The serine that carries the phosphopantetheine arm of an acyl carrier protein sat at one end of this site. Beyond it ran a largely hydrophobic helical face, with a glutamate and an arginine at the far end. The target was an acyl carrier protein from Alphaproteobacteria, and the binder was a nanobody, numbered here sequentially along its chain. All structures and binding effects were computed, and would take experiments to confirm.

Target: MTTPLTDAETLRAWLKSYISAVLDLEADTVSTAVPFDSYGLDSVEAVIMAGVMEEEFSIRIDPTMVFEDPSIDGLVKALQGAGLVR

Starting nanobody: QVQLVESGGGLVQSGDSLRLSCTASGRTSNLLIMGWYRQAPGKRRELVADIAINGYTNYADSVKGRFTISRDNTKDTVYLQMNSLKPEDTAVYYCNAYDYRPSLQYWGKGTQVTVSS

Structure prediction before any mutation:
């Protein structure tokens, strides 16, 4: 028996909320498709976010995933490919 | 606990090059990101460049094409090669390192770079 995986929609919503809170932006203005640096999330902040995400969803990731395709959509896709998100 | 020691700063002429080094010591096994920030008088500290343990790099627009960041993971050392220096590059340059597990950020004391015209 395996622990149920978080779905992509739930994860996108969480990432939008986290980023909007950290950067003091309106959550509905955070695009999932644009690079993190387009709205001012830098490399250290992105990796801190990854650590918070691990804790929130009880997963363990390679934190360098945030750099490979550095958008919300890119991160979700990478986590789906790793079998950590459905 | 990690300590960061910068070296390589100094006074140079416009167009010159400098190479900064920063060596991490102490418990350094998981320094995921190392990098350089700078702060000029009266300005906010800004990212110059950083580099992840797997080699991904990021540069501020103002330094792209002139500065190159690199790291030697066997020595826990990050380097910043600064070419074609301009007076606007004058600042204190701070080494920065980020440990992922646990989530900790470390700062050096800084090294002065002064570029005269």
């Amino acid at each position: 028996m395996t622990t149920p995986l978080t779905d992509a929609e739930t994860l996108r919503a969480w990432l939008k909320s986290y980023i909007s809170a950290v950067l003091d932006l309106e959550a509905d203005t955070v695009s999932t498709a644009v690079p993190f640096d387009s709205y001012g999330l830098d490399s250290v902040e992105a990796v801190i976010m990854a650590g918070v995400m691990e804790e929130e969803f009880s997963i363990r990731i390679d934190p360098t995933m945030v750099f490979e395709d550095p958008s919300i959509d890119g991160l979700v896709k990478a986590l789906q490919g790793a079998g950590l998100v459905r | 606990q990690v300590q960061l020691v910068e070296s390589g700063g100094g006074l140079v002429q416009s167009g010159d090059s400098l190479r900064l080094s920063c060596t991490a010591s102490g418990r350094t096994s998981n320094l995921l990101i190392m990098g350089w920030y700078r702060q000029a008088p009266g300005k906010r500290r800004e990212l110059v460049a950083d580099i992840a343990i797997n080699g991904y790099t990021n540069y501020a627009d103002s330094v792209k094409g002139r500065f190159t960041i690199s790291r030697d993971n066997t020595k826990d050392t990050v380097y910043l090669q600064m070419n074609s220096l301009k007076p606007e590059d004058t600042a204190v340059y701070y080494c920065n390192a980020y440990d992922y597990r646990p989530s900790l950020q470390y700062w050096g004391k800084g090294t002065q770079v002064t570029v005269s015209s």

In the starting model, CDR1 residues L32 and I33 rested against target V47, while A52 and Y56 of CDR2 covered target F67. From CDR3, Y98 lay along the helix, and Y100 and R101 reached target E54. Each variant was built on and compared with the reference, meaning the best design up to that point.

## Variant 1

L32→F in CDR1 appeared to hurt predicted binding. Leucine had touched target V47 and P63, and phenylalanine kept both while also reaching T64 and F67. The extra contact brought no benefit, perhaps because a rigid ring fitted this spot less comfortably than an aliphatic side chain.

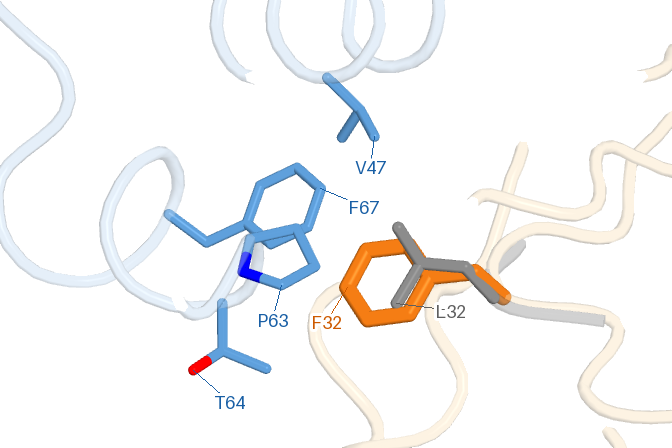
L32→F beside target V47, P63, T64 and F67, with the old side chain gray, the new one orange and target residues blue. Throughout, dashed lines are the polar contacts of just the one model drawn; the text counts only contacts that most of the models share.

## Variant 2

With D50→L, N58→S and Y100→H in place, the binder was predicted to bind far worse. It had no reliable pose. Binder D50 and N58 had only grazed target S43, whereas Y100 had lain across the helix, hydrogen bonding to target E54 and the G51 backbone. A shorter histidine might not span that distance, although the three swaps could not be separated.

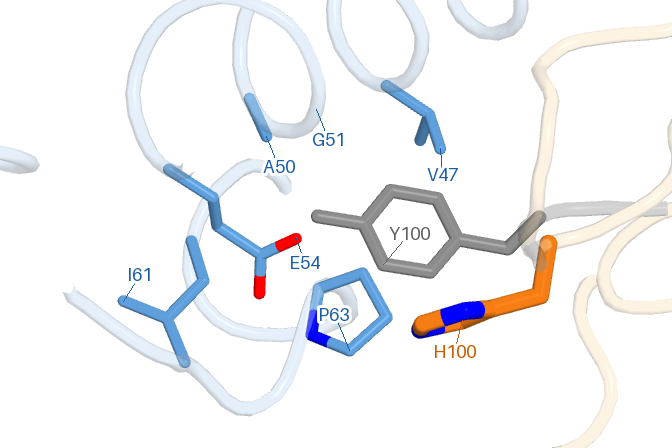
Y100→H, laid onto the reference pose, near target V47, G51, E54 and P63.

## Variant 3

Swapping in L32→I gave a stronger predicted binder. Isoleucine touched the same target residues as leucine, V47 and P63, so the contacts did not explain the gain. Its branch nearer the backbone may have suited the hydrophobic patch or steadied CDR1. This variant became the reference.

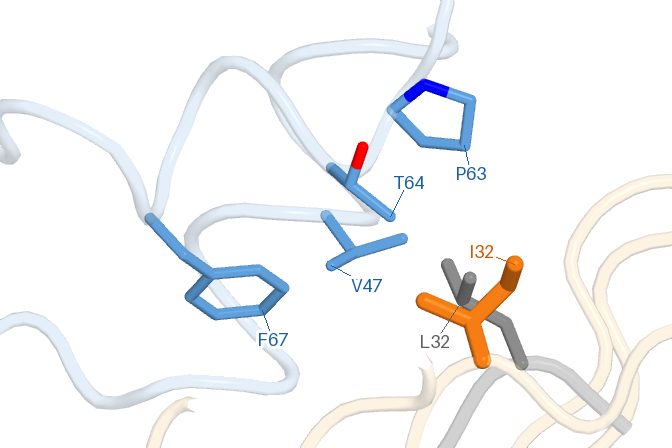
L32→I with target V47, P63, T64 and F67.

## Variant 4

When Y100→W was applied, modelled binding weakened. Tryptophan still covered target V47, A50, G51, E54 and P63, but lost the tyrosine's hydrogen bonds to E54 and the backbone of A50 and G51. Binder I32 also left target V47, and R101 lost its hold on target R60 and the I61 backbone. An aromatic ring alone seemed insufficient here without the hydroxyl to pair with nearby oxygens.

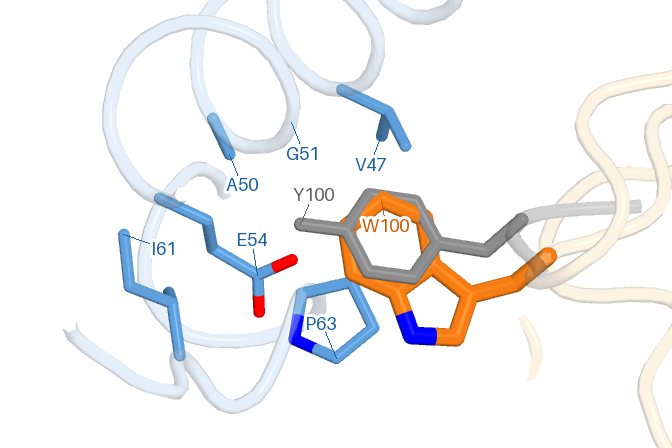
Y100→W among target V47, A50, G51, E54 and P63.

## Variant 5

A52→V, N58→S and S103→W together seemed to help predicted binding. In CDR3, S103 had scarcely reached target I48, whereas tryptophan spread over V44, V47 and I48, a nonpolar surface well suited to a broad ring. In CDR2, S58 formed a hydrogen bond to target S43, and binder V52 stayed on target F67.

Elsewhere, Y56 gained target P70, I33 left target F67, and Y98 gave up target V47 and I48. No single swap could be credited, and all three were carried forward into the new reference.

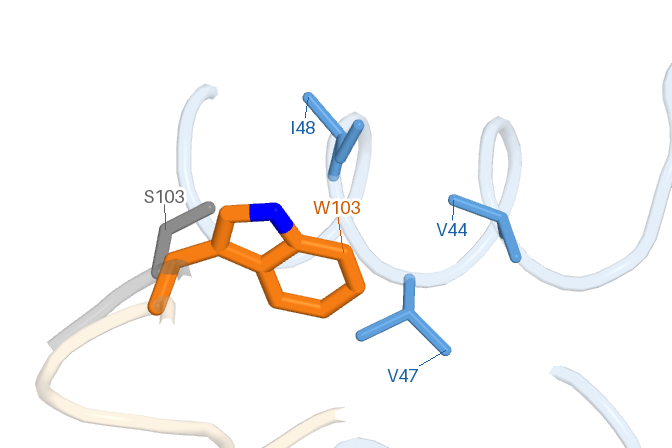
S103→W against target V44, V47 and I48.

## Variant 6

Carrying I32→Y, I33→D and Y56→F, the nanobody was expected to bind much worse. No dependable pose emerged. The two isoleucines had covered target S43, V44, V47 and P63, and Y56 had rested on target F67 and P70. Burying an aspartate against valines was a plausible cost, as was the larger ring at binder position 32, but neither was tested alone.

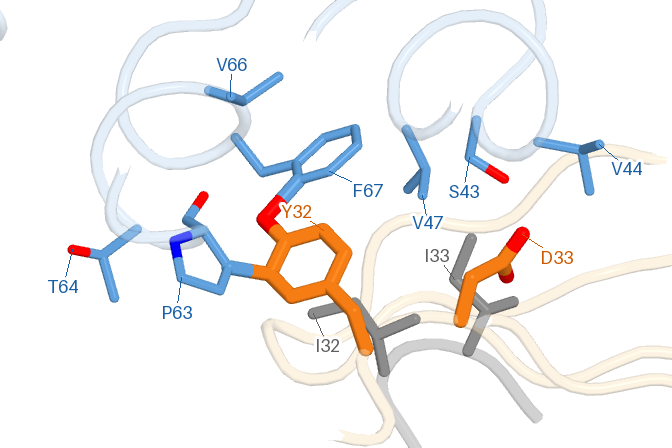
I32→Y and I33→D near target S43, V44, V47, P63 and F67.

## Variant 7

The swap R101→N left a weaker predicted binder. Arginine had formed a salt bridge with target E54, hydrogen bonded to the I61 backbone and lain against R60 despite their like charges. Short, neutral asparagine made no lasting contact. Binder Y100 also lost target G51, and W103 lost target V44, suggesting that the arginine helped seat the rest of CDR3.

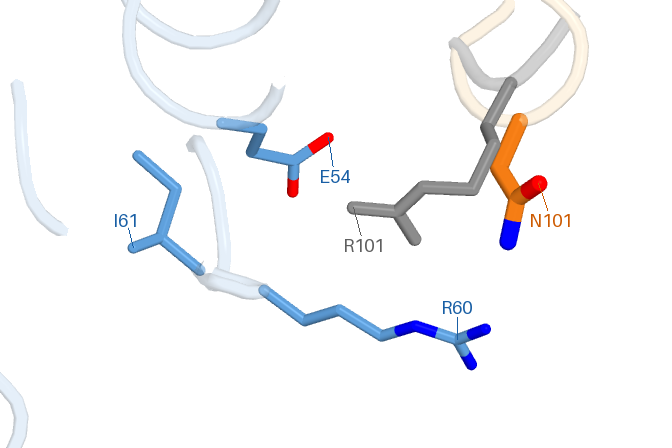
R101→N beside target E54, R60 and I61.

## Variant 8

When Y56→F, Y98→L, Y100→S and R101→H were combined, computed binding fell sharply. S100 only brushed target P63, giving up the tyrosine's packing and hydrogen bonds. H101 hydrogen bonded to target E54 and R60, but lacked the salt bridge and the backbone bond. F56 lost target P70, while L98 added target V47. Stripping down position 100 was a likely contributor, though not an isolated one.

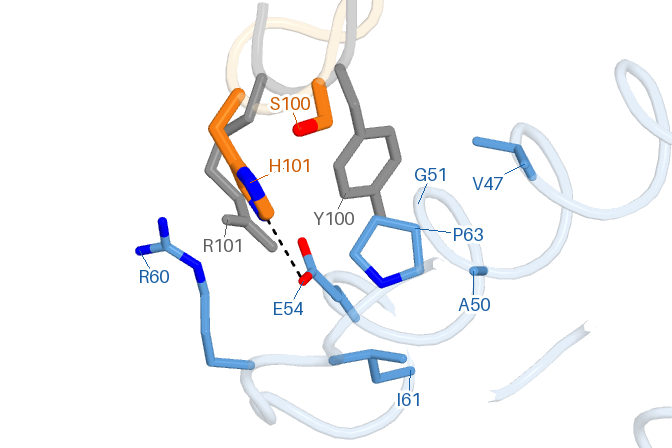
R101→H and Y100→S near target V47, G51, E54, R60 and P63.

## Variant 9

I32→Y, D50→R, N54→R and Y100→N appeared to hurt predicted binding severely. The model could not settle on a pose. In the reference, binder D50 had hydrogen bonded to target S43, and binder N54 had touched target T64. Two long arginines may have crowded those close contacts, while the other swaps disturbed both side chains resting on target P63.

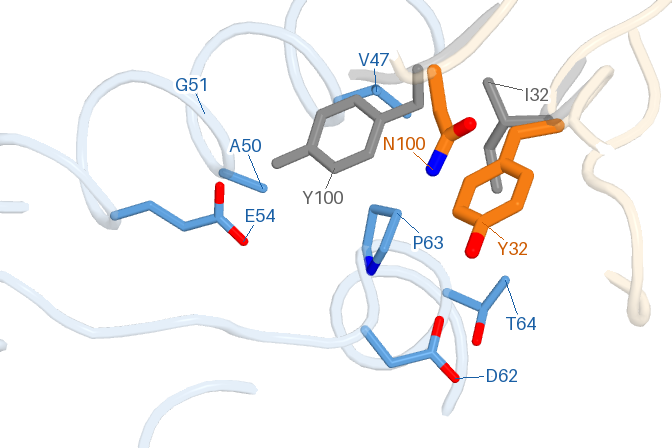
Y100→N and I32→Y, laid onto the reference pose, near target V47, E54, P63 and T64.

## Variant 10

With I33→V, I53→T and Y56→N in place, predicted binding was far worse. V33 kept target V44 but lost S43 and V47. N56 hardly reached target F67, where tyrosine had covered both F67 and P70. Binder position 53 stayed marginal, and Y100 lost its bond to the target G51 backbone. Shrinking two side chains on nonpolar patches probably loosened the fit.

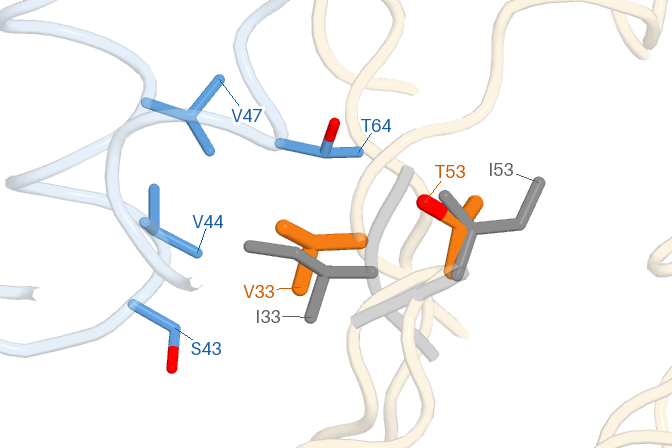
I33→V and I53→T with target S43, V44, V47 and T64.

## Variant 11

Swapping in I33→V alone produced a weaker predicted binder. Valine, one carbon shorter, held target S43 and V44 but no longer reached V47. CDR3 contacts shifted too: Y98 gained target V47 and I48, while Y100 lost target G51. In this setting, the extra reach of isoleucine appeared useful.

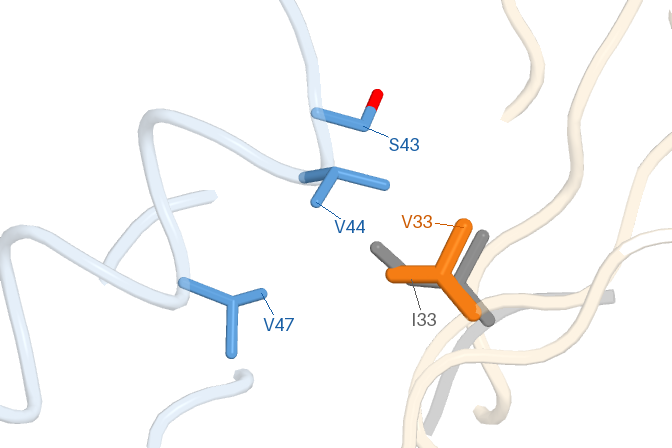
I33→V facing target S43, V44 and V47.

## Variant 12

When P102→I was applied in CDR3, modelled binding weakened. Neither residue touched the target consistently, yet R101 lost its salt bridge to target E54, and Y100 lost its bond to the target G51 backbone. Proline restricts the backbone and may have been holding both neighbours in position. New packing by I32 and Y98 did not compensate.

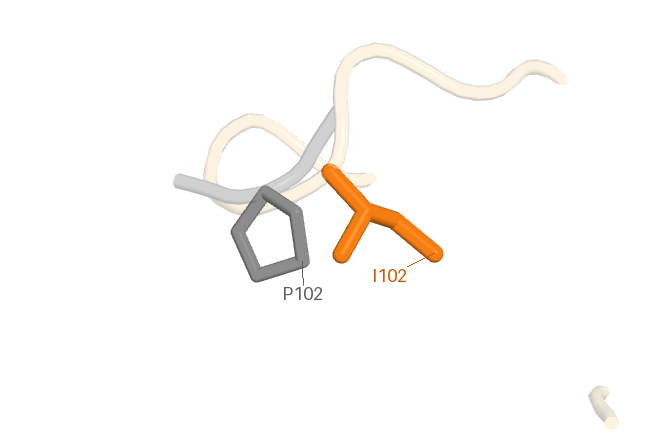
P102→I, with no target residue close enough to be drawn.

## Variant 13

N54→D, Y56→F, Y100→L and R101→G seemed to hurt predicted binding greatly. The CDR2 swaps preserved contact with target T64, F67 and P70. In CDR3, however, L100 kept only target P63, G101 made no stable contact, and W103 left target V44, V47 and I48. Neither new CDR3 side chain could pair with target E54, which pointed to that loop as the likelier cause.

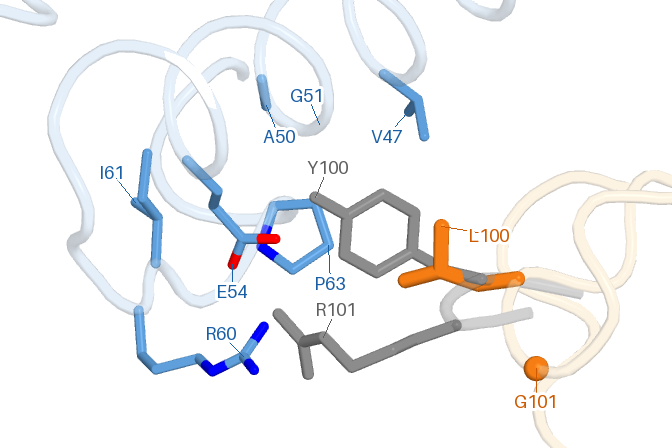
Y100→L and R101→G near target V47, G51, E54, R60 and I61.

## Variant 14

Given I32→Y, N54→I and Y100→K, the nanobody was expected to bind far worse. Its pose was too uncertain to yield contacts. Lysine could in principle pair with target E54, but it offered no ring to lay over V47, G51 and P63. The swaps at binder positions 32 and 54, beside target P63 and T64, may have shared the blame.

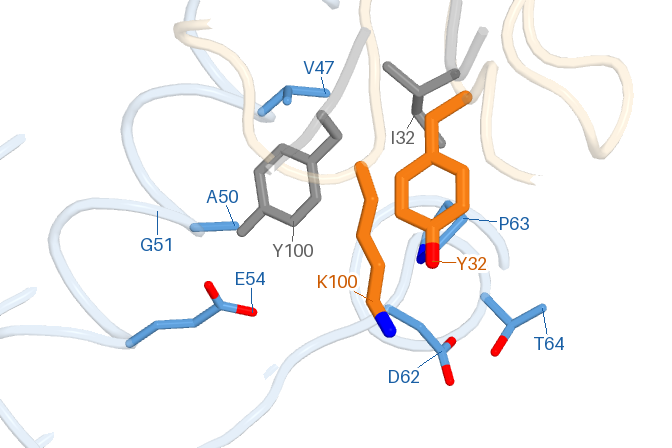
Y100→K and I32→Y near target V47, G51, E54, P63 and T64.

## Variant 15

Introducing I53→V, N54→G, S58→L and Y100→H left a much weaker predicted binder. No trustworthy pose was found. Leucine could not supply the hydrogen bond from S58 to target S43, and glycine had no side chain to offer target T64. As in variant 2, histidine replaced Y100 alongside other swaps, so its own cost remained unknown.

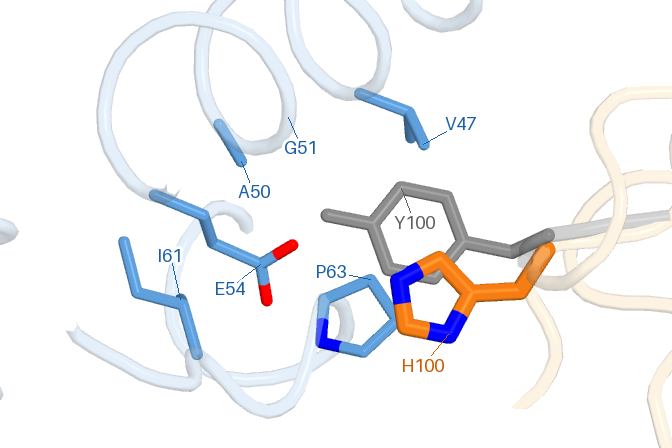
Y100→H with target V47, A50, G51, E54 and P63.

## Variant 16

When R101→E was applied, computed binding weakened. The salt bridge gave way to a negative charge beside target E54, and glutamate did not pair with target R60. Binder Y100 again lost target G51. Together with variant 7, this suggested that the position wanted a long, positive side chain.

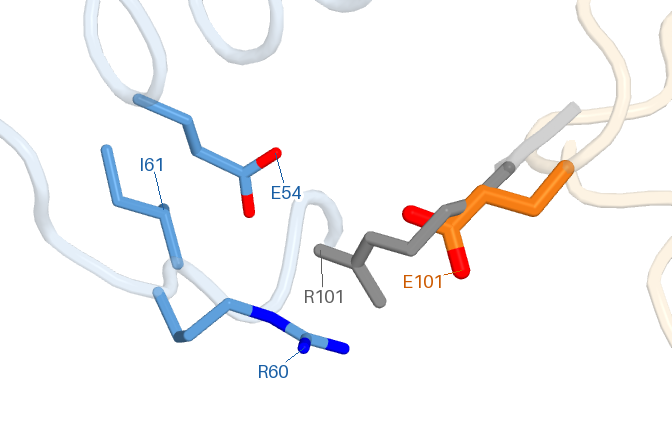
R101→E beside target E54, R60 and I61.

## Variant 17

I33→V, N54→S, D99→E and P102→I together seemed to help predicted binding. This time V33 reached target S43, V44 and V47, and binder S54 kept target T64. Positions 99 and 102 made no steady contact. Y98 regained target V47 and I48, Y100 added target A50, and W103 left target V44 and V47. The R101 salt bridge survived.

I33→V and P102→I had each been unfavorable alone, so their effects apparently depended on the accompanying swaps. The contacts did not show which swap was responsible. All four were kept.

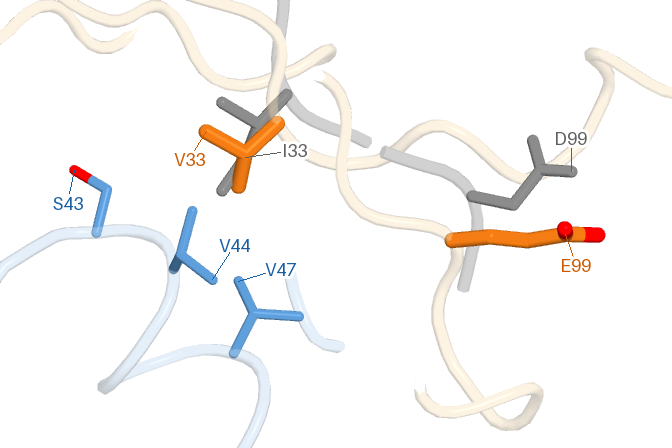
I33→V and D99→E, with target S43, V44 and V47.

## What the target wanted

Variant 17 was the best design overall, with a confidently modelled interface and predicted binding far better than at the start. It carried L32→I, I33→V, A52→V, N54→S, N58→S, D99→E, P102→I and S103→W.

Final nanobody: QVQLVESGGGLVQSGDSLRLSCTASGRTSNLIVMGWYRQAPGKRRELVADIVISGYTSYADSVKGRFTISRDNTKDTVYLQMNSLKPEDTAVYYCNAYEYRIWLQYWGKGTQVTVSS

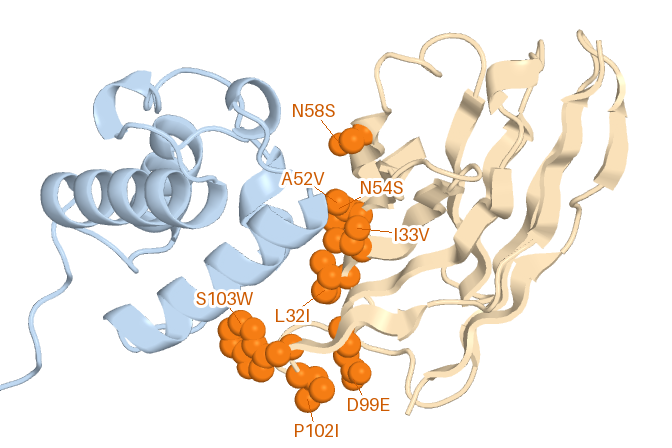
The whole final complex, with the target pale blue, the binder pale orange and side chains that differ from the start as orange spheres.

The predictions favored tyrosine at binder position 100, lying over the helix and hydrogen bonding to target E54 and the G51 backbone. Next to it they favored arginine at 101, reaching target E54 and the I61 backbone.

Around target V44, V47 and P63, they favored branched aliphatic side chains: isoleucine at binder position 32, and isoleucine or, in the right setting, valine at 33. Aromatic Y98 and W103 covered the helix from target V44 to V52. In CDR2, the best design placed V52 and Y56 on target F67, a small polar S54 on target T64, and D50 and S58 in hydrogen bonds with target S43, though none of these positions was varied alone.

The predictions argued against a ring at binder position 32, any tested replacement of Y100, a neutral or acidic residue at 101, and removing P102 by itself. Aspartate at 33 and a small side chain at 56 were also suspect, on the weaker evidence of combined swaps.